A tryptophan in a loop of the target, an aldo/keto reductase family oxidoreductase from Teladorsagia circumcincta, offers a broad aromatic surface to a binding partner. The partner considered here is a 91-residue minibinder. All structures are modeled, and every effect on binding is a prediction drawn from them, not a measurement.

Target sequence: MIDEGKVTRPELFITTKVWITHEHPDDTEGAIRESLRKLNMNYVDLYLSHMPTCFNHDMTAQNKSVTVKDIWHGLEGVYKKGLTRAIGVSNWNGEQIERVLKSATVPIHNLQVELHLYWPQHELHEICKKHNISLTSYATLGSPGRANFMAE

Starting binder sequence: QRRIGIVLDEPELDPDARLLHVEFEILTEDGRRRYEVALPADDLERSVARALRIFLAMAEANDGRPVSLEAELSERGRRRSALRFAVRVDN

Predicted structure:
């Protein structure tokens, strides 16, 4: 895309996520560096926790000793190293967000949730407004490779 | 200054990967919650087991119960599904 479309890196806003097998804070840097290698980029614009649960590396079991505070700590680490310009969470609920914000040293910049809503997510909107978290949604099944356009 | 936003889940970063696209729903005290995730699908039995583990883990993380899961296997930029399946949890 960049090479063929003559699009420059500053024109792109790249979001990716740490996979649930690497949400242990000891794994976060290795995970983002591998994603950066696959992307052939030096940084991403937004890096998200994929889900508020952590699994072992072969995905046979949850690692329940890893809390959402631990997951966030890993994200804070890669943010402070400049590997991502912003950090956020995906698929977290309001209790999980509030729990993290009590001790966070870097604010949650973005919350991403599923586009299809059966009812208003009133609490999430209020929490995001209260804490100045931008809220976005993702597309559903059937789309190979998903893209969102952001205008500034 | 214009920007083009692209969101890529980590499994989507490998252009050669087969992906199992999963959508599932849980029921919490605050109502239904819906989630979507893409998994590497190198082994169908393993990938299905992983999808189910994520489904159950998300229900637990939200103090809810699993309701349903739908999944579709895709190959390298193709929309053609080699497999679709669904799971519903009865009360």
């Amino acid at each position: 895309m960049i090479d063929e479309g003559k699009v420059t890196r500053p024109e792109l806003f790249i979001t990716t996520k740490v996979w649930i097998t690497h949400e242990h804070p000891d794994d976060t840097e290795g995970a983002i560096r591998e994603s950066l290698r696959k992307l052939n980029m030096n940084y991403v614009d937004l890096y998200l926790s994929h889900m508020p649960t952590c699994f072992n590396h072969d995905m046979t079991a949850q690692n329940k000793s890893v809390t959402v505070k631990d997951i966030w700590h890993g994200l804070e680490g890669v943010y402070k190293k400049g590997l991502t310009r912003a950090i956020g969470v995906s698929n977290w609920n309001g209790e999980q967000i509030e729990r993290v914000l009590k001790s966070a040293t870097v604010p949650i910049h973005n919350l991403q949730v599923e586009l299809h809503l059966y009812w208003p997510q009133h609490e999430l909107h209020e929490i995001c407004k209260k804490h100045n978290i931008s809220l976005t949604s993702y597309a559903t099944l059937g789309s190979p490779g998903r893209a969102n356009f952001m205008a500034e | 200054q214009r920007r083009i936003g692209i969101v890529l889940d980590e499994p989507e970063l490998d252009p050669d990967a087969r992906l199992l696209h999963v959508e599932f729903e849980i029921l919490t005290e605050d109502g239904r919650r819906r989630y979507e995730v893409a998994l590497p699908a190198d082994d169908l039995e393993r990938s299905v087991a992983r999808a189910l583990r994520i489904f159950l883990a998300m229900a637990e993380a939200n103090d809810g119960r699993p309701v349903s899961l739908e999944a579709e296997l895709s190959e390298r930029g193709r929309r053609r599904s080699a497999l679709r399946f669904a799971v519903r949890v009865d009360n």

The tryptophan is target W19. In the starting complex, the binder's third strand and its helix pack against it and against nearby target M51, while the binder's first strand pairs with the target backbone from E11 to T15. Every replacement below is made in the binder, and each mutant is compared with the parent sequence, the best design up to that point.

## Mutant 1: L8E+F24Y

Consider L8E+F24Y, which is predicted to hurt binding severely. In the parent, binder L8 hydrogen bonds through its backbone to target T15 and T16, and binder F24 packs against target M51. The mutant yields no reliable model of the complex. Both replacements make a hydrophobic side chain more polar, which may be costly on burial, but their effects cannot be separated.

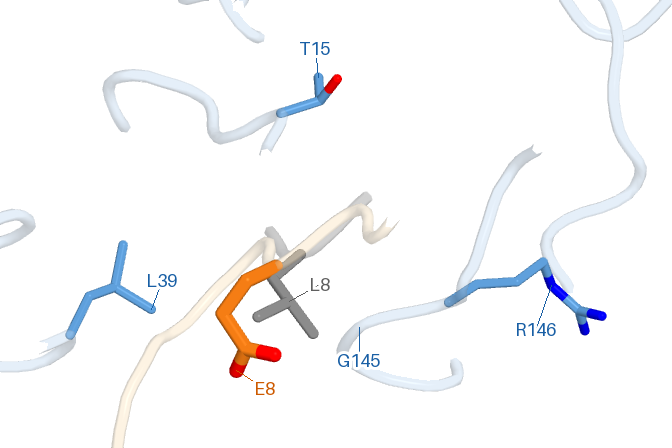
L8E with target T15, L39, G145 and R146; in the close-ups the old side chain is gray, the new one orange and the target's residues blue. These views use one predicted model apiece and draw its polar contacts as dashes; the text counts only contacts that most of the models share.

## Mutant 2: G5F+E70V

Relative to the parent sequence, G5F+E70V is expected to strongly disfavor complex formation. Binder G5, in the first strand, makes a backbone hydrogen bond with target N148, whereas binder E70, in the fourth, has no lasting contact. The mutant cannot be placed on the target with confidence. A phenyl ring may be too large for position 5, although an effect of V70 on the fold is also possible.

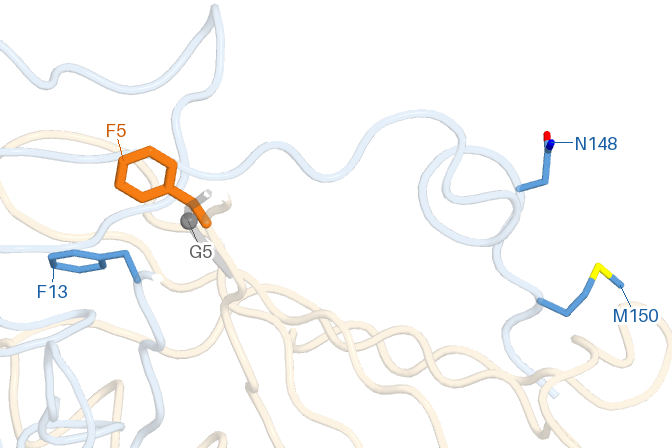
G5F with target F13, N148 and M150.

## Mutant 3: E23S+R53E

The computed verdict on E23S+R53E is reduced binding. Serine at binder position 23 removes a negative charge from the vicinity of target E114, which ought to help. On the helix, however, binder R53 lies across target F55 and T60 and hydrogen bonds to the backbone of target M59. Glutamate, shorter and unable to donate that bond, retains only the F55 contact. This loss is the likelier cause.

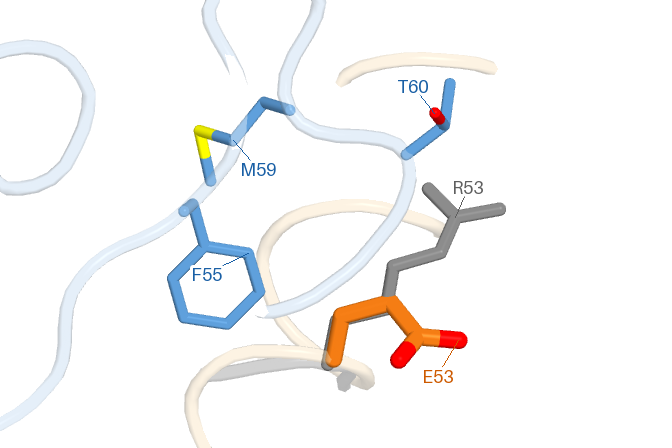
R53E with target F55, M59 and T60.

## Mutant 4: I4R+E10P

If I4R+E10P is engineered into this binder, the target is predicted to find it a tighter partner. Arginine at binder position 4 gives up the isoleucine's packing against target V7, L12 and F149 but preserves the backbone pairing with target E11 and F13. In the loop after the strand, binder position 10 exchanges a salt bridge to target K38 for proline packing against target K17 and W19. A rigid, nonpolar ring beside the tryptophan is a plausible source of the gain, though neither replacement is tested alone. Both enter the parent sequence.

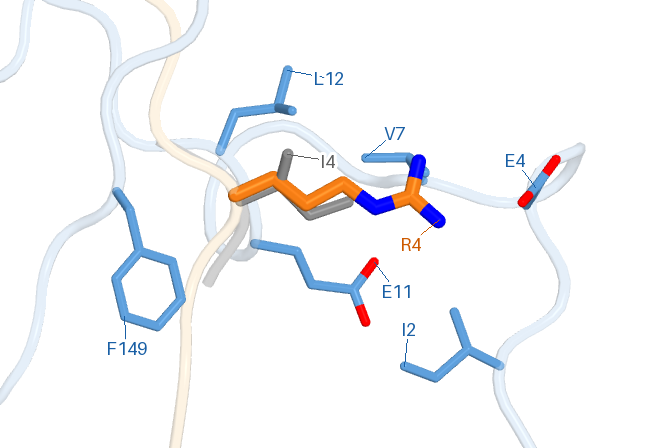
I4R with target V7, E11, L12 and F149.

## Mutant 5: Q1N+E36L+E60K

As far as predicted binding goes, Q1N+E36L+E60K is highly detrimental. Binder E60, on the helix, hydrogen bonds to target Q62 and forms a salt bridge with target K64. Lysine loses both and sets one positive charge beside another. Leucine at binder position 36 looks locally favorable, removing a like charge near target E114 and adding contacts with target Y138 and T140, while position 1 loses only a glancing contact. The binder also shifts, and its R33 leaves target W119. The charge reversal is the most evident suspect.

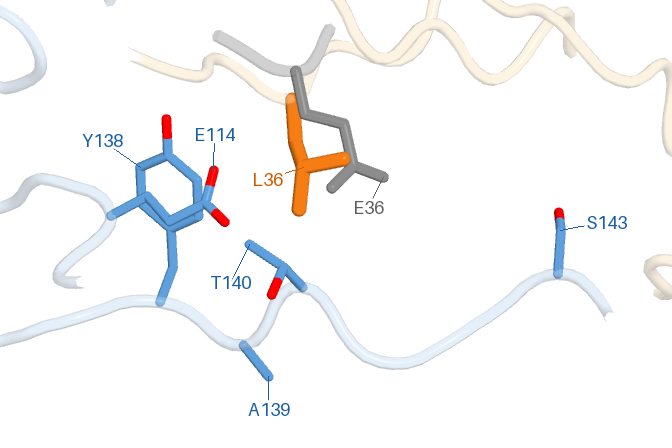
E36L with target E114, Y138 and T140.

## Mutant 6: L8I+M58F

Next comes L8I+M58F, which is expected to weaken binding greatly. Binder I8 keeps the backbone bonds to target T15 and T16. On the helix, binder M58 fits against target M51 and P52, whereas phenylalanine meets M51 and target N91. Other contacts rearrange: binder V37 moves from target M51 to H50, and binder E60 loses its bond to target Q62. A rigid ring may fit this spot less well than flexible methionine, though the branching of I8 could also contribute.

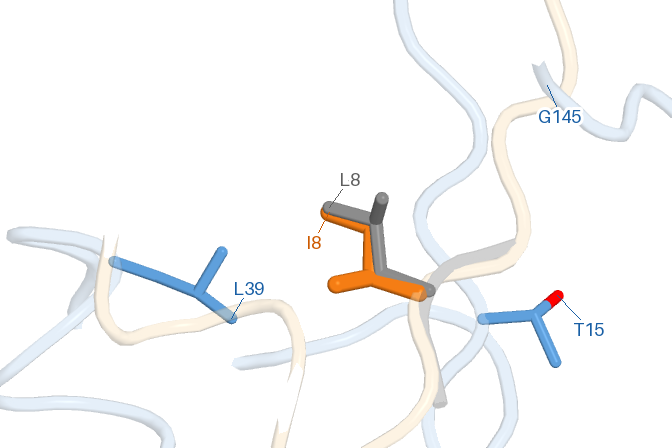
L8I with target T15, L39 and G145.

## Mutant 7: P10I+E12K

In the model, P10I+E12K disfavors complex formation relative to the parent sequence. Isoleucine at binder position 10 abandons target K17 and W19 for target S35 and L39, and lysine at position 12 loses the glutamate's faint contact near target R146. The binder shifts, and its D9 parts from target K17 and H50. Proline may be holding this loop in a useful shape, but a new positive charge near an arginine could disturb it too.

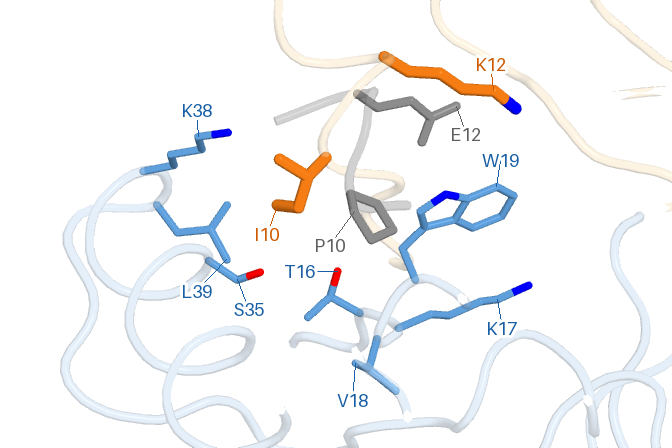
P10I+E12K with target K17, W19, S35 and L39.

## Mutant 8: Y35H+V37A

The predicted verdict on Y35H+V37A is sharply reduced binding. Both positions lie in the binder's third strand, where Y35 rests on target N91 and V37 on target W19 and M51. No dependable complex emerges for the mutant. Each new side chain is smaller than the old, so the likely problem is unfilled space at the center of the interface.

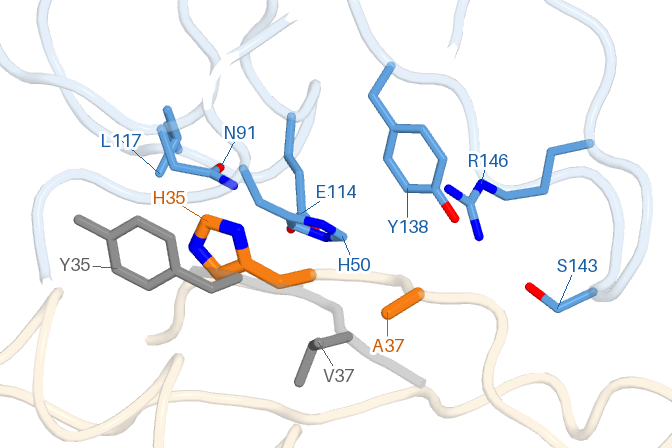
Y35H+V37A laid onto the parent's pose, with target H50, N91, E114 and Y138.

## Mutant 9: E12K+R33K

With E12K+R33K in place, the target is expected to find the binder a far looser partner. In the parent, binder E12 only grazes target S143, G145 and R146, and binder R33 packs against target W119. The mutant has no well-defined bound position, an effect these modest contacts do not readily explain. E12K now appears in two weakened mutants, which casts suspicion on a positive charge there without proving the point.

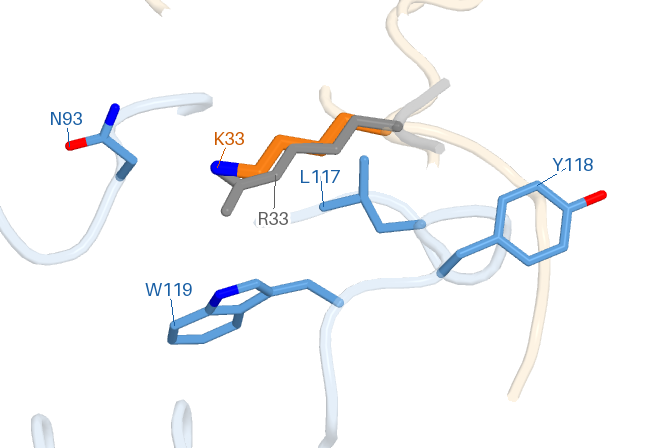
R33K laid onto the parent's pose, with target N93, Y118 and W119.

## Mutant 10: R3F+R76I

For binding to the target, R3F+R76I is computed to be very detrimental. Binder R3, just before the first strand, hydrogen bonds to the backbone of target P10 and L12, packs against target E11 and F13, and forms a salt bridge with target D45. Binder R76 makes no persistent contact. Modeling finds no convincing complex for the mutant. Phenylalanine's side chain cannot supply polar bonds, making position 3 the more probable culprit.

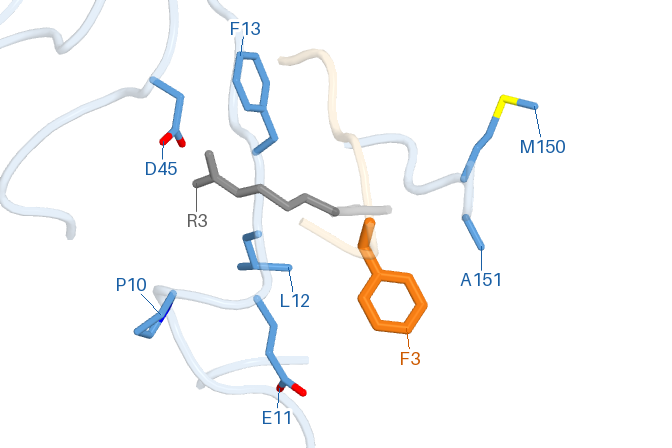
R3F with target P10, L12, F13 and D45.

## Mutant 11: V7D+P11F

Now take V7D+P11F, which is predicted to help binding. Aspartate at binder position 7 still lies against target T15, and although it loses the valine's contact with target N148, it adds a salt bridge to target K17 and a hydrogen bond to target Q112. In the following loop, where binder P11 has no stable contact, phenylalanine packs against target W19. Binder P10 also reaches target H50. Each replacement suits its surroundings, acid by base and ring by ring, so either or both may account for the gain. The pair joins the parent sequence.

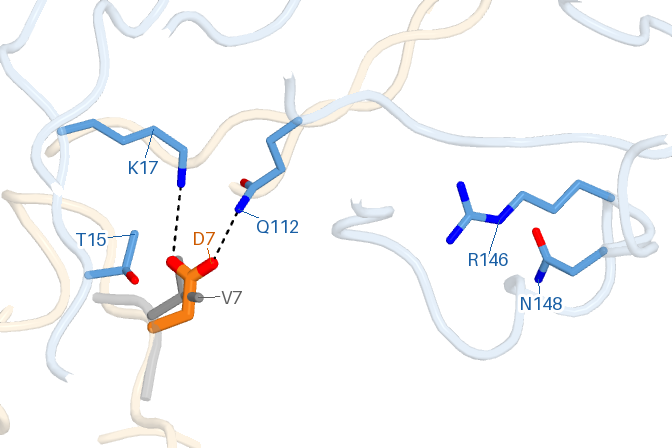
V7D with target T15, K17, Q112 and N148.

## Mutant 12: D30R+R33M

Relative to the parent sequence, D30R+R33M is predicted to leave complex formation essentially unaffected. Arginine at binder position 30 turns a like-charge approach to target E123 into a salt bridge. Binder R33 has no steady contact in this parent, and methionine only brushes target N93 and Y118. Elsewhere binder R34 gains a bond to target H116, and binder D9 loses touch with target H50. A peripheral salt bridge may earn little because water competes for both charges. The parent is retained.

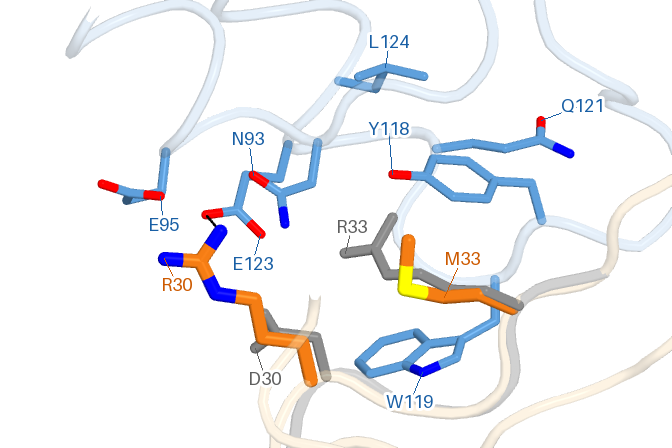
D30R+R33M with target N93, Y118 and E123.

## Mutant 13: I6S+Y35T

The modeled verdict on I6S+Y35T is much reduced binding. Binder I6 sits in the middle of the paired strand, bonding to the backbone of target F13 and T15 and packing against target I14. Binder Y35 covers target N91. The mutant has no trustworthy bound structure. Serine offers less nonpolar surface and favors strands less than isoleucine, and threonine lacks tyrosine's reach. As in mutant 8, shrinking position 35 accompanies a large loss, but in neither case is it the only change.

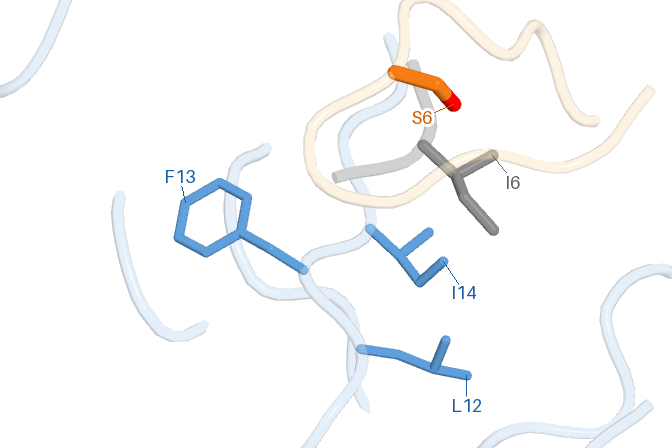
I6S with target L12, F13 and I14.

## Mutant 14: R3Q+R32M

If R3Q+R32M is introduced, the target is expected to find the binder a roughly unchanged partner. Glutamine at binder position 3 keeps the hydrogen bond to the backbone of target P10 and the packing against F13. It loses the bond to target L12 and the salt bridge to D45, but also escapes repulsion from target R9. Binder M32 settles more firmly on target W119 than the arginine does. Read alongside mutant 10, this suggests that hydrogen bonding matters more than charge at position 3. The parent stands.

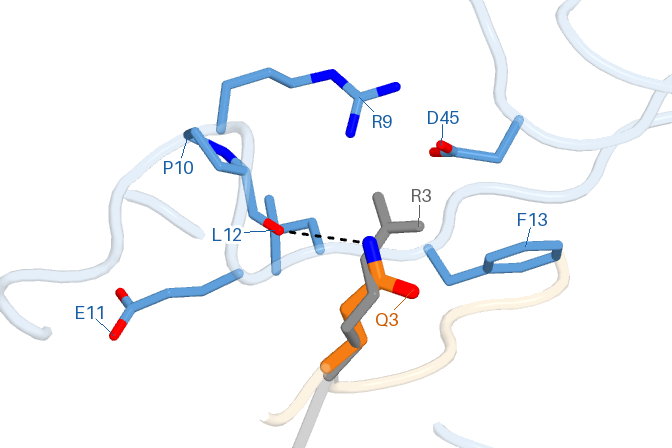
R3Q with target R9, P10, F13 and D45.

## Mutant 15: D9Y+R50D

As far as computed binding goes, D9Y+R50D is detrimental. Tyrosine at binder position 9 packs against target K17 and R146 and hydrogen bonds to the latter, but it sacrifices the aspartate's salt bridge to K17. Binder D7 loses its own bonds to target K17 and Q112 as well. On the helix, binder D50 stays against target M59, and binder R46 takes over R50's bond to the backbone of target D58. The broken network around K17 therefore seems the better explanation.

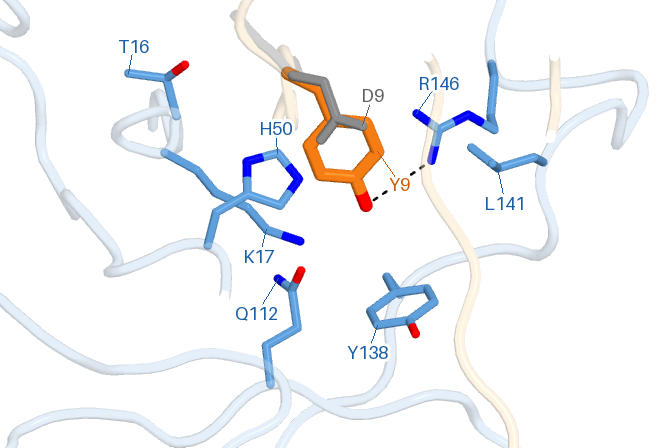
D9Y with target K17, H50, Q112 and R146.

## Mutant 16: E23A+R34K

Turn to E23A+R34K, which is predicted to make little difference to binding. Alanine at binder position 23 gives up only marginal contacts with target S143 and R146. Lysine at position 34 preserves the charge and the packing against target H116, and also touches target E114. The parent is kept. Tolerance of a small residue at position 23 supports the inference that R53E causes the loss in mutant 3.

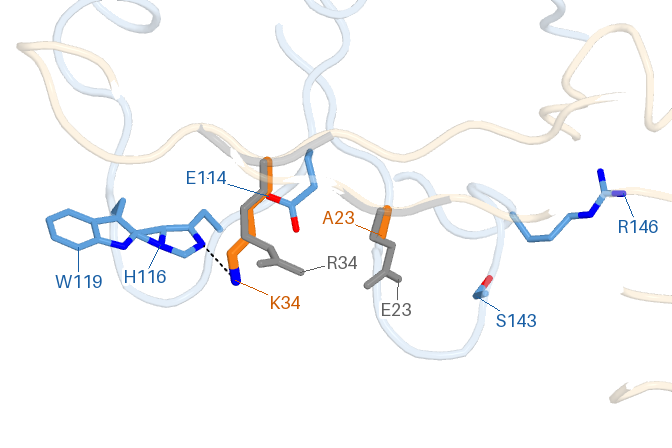
E23A+R34K with target E114, H116, S143 and R146.

## Mutant 17: G5P+R33M+R50D

Compared with the parent sequence, G5P+R33M+R50D is computed to favor complex formation. Binder P5 just grazes target F13, as the glycine does in this parent, and position 33 has no steady contact before or after. Binder D50 remains against target M59 but lacks the arginine's bond to target D58. The contacts do not explain the gain. Compact proline might stiffen the first strand without the bulk of phenylalanine; it is also the only one of the three not already seen in a neutral or weakened mutant, though it is not isolated. All three are carried forward.

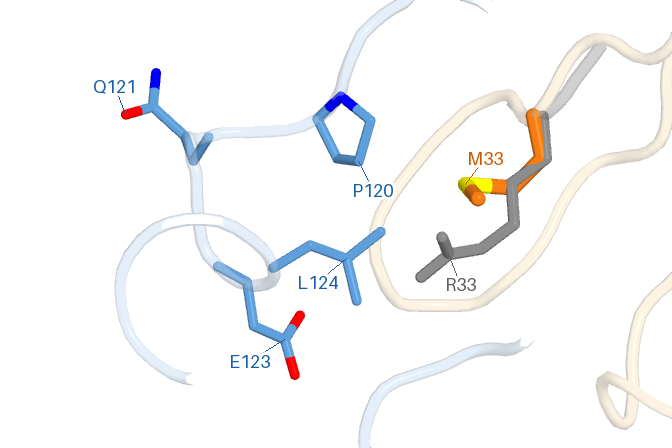
R33M with target P120, Q121, E123 and L124.

## Mutant 18: R4K+A61I

The predicted verdict on R4K+A61I is about unchanged binding. Binder K4 reproduces the arginine's backbone pairing with target E11 and F13 and its packing against L12. On the helix, binder I61 trades alanine's backbone bond to target Q96 for packing against target P52 and T53. Binder D9 gains a bond to target H50, while binder R53 slips off target F55. Gains and losses appear to cancel, and the parent is retained.

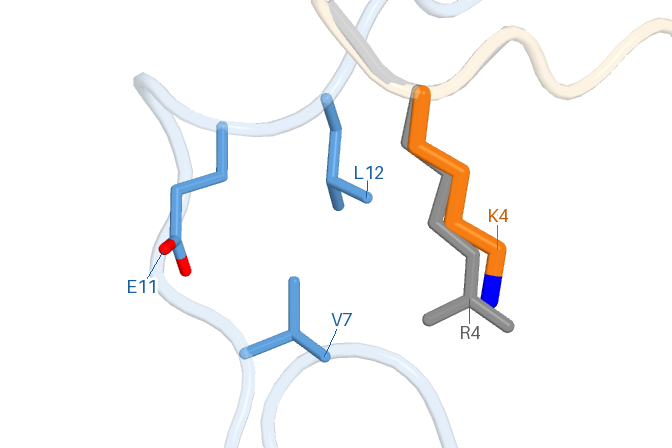
R4K with target V7, E11 and L12.

## What the target asks of a binder

The best design is mutant 17, which carries I4R+G5P+V7D+E10P+P11F+R33M+R50D. It is predicted to bind far better than the starting sequence, and its interface is modeled with confidence.

Final binder sequence: QRRRPIDLDPFELDPDARLLHVEFEILTEDGRMRYEVALPADDLERSVADALRIFLAMAEANDGRPVSLEAELSERGRRRSALRFAVRVDN

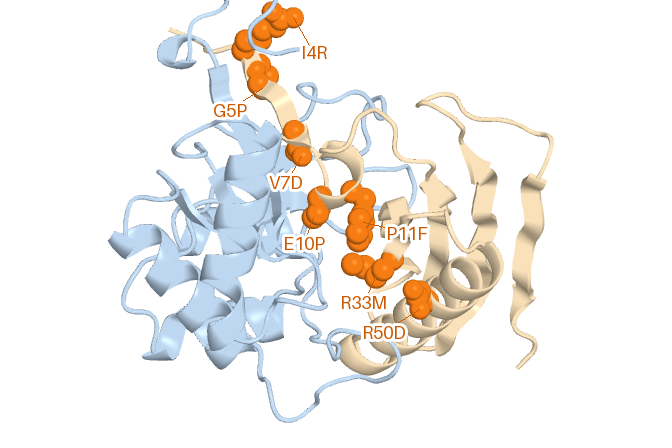
The whole final complex, with the target pale blue, the binder pale orange and the side chains that differ from the start as orange spheres.

Because replacements are always tested in groups, preferences at single positions remain inferences. The predictions favor a first strand that pairs with target E11 to T15 through binder positions 4, 6 and 8, with isoleucine at 6, leucine at 8 and a compact residue at 5. Position 4 accepts arginine or lysine, and position 3 suits a long hydrogen-bond donor. Aspartates at binder positions 7 and 9 complement target K17.

Around target W19 and M51, the models favor close nonpolar packing from binder P10, F11, V37, L39, I54 and M58, with Y35 covering target N91. Farther along the helix they favor R53 across target F55 and T60, and an acid at position 60 facing target Q62 and K64. Binder positions 23, 30, 32 and 34 appear more forgiving.

The changes to avoid, on these predictions, are shrinking the central hydrophobic side chains, placing aromatic rings at binder positions 3, 5, 9 or 58, reversing the charge at 12, 53 or 60, and adding a local contact at the expense of the network around target K17.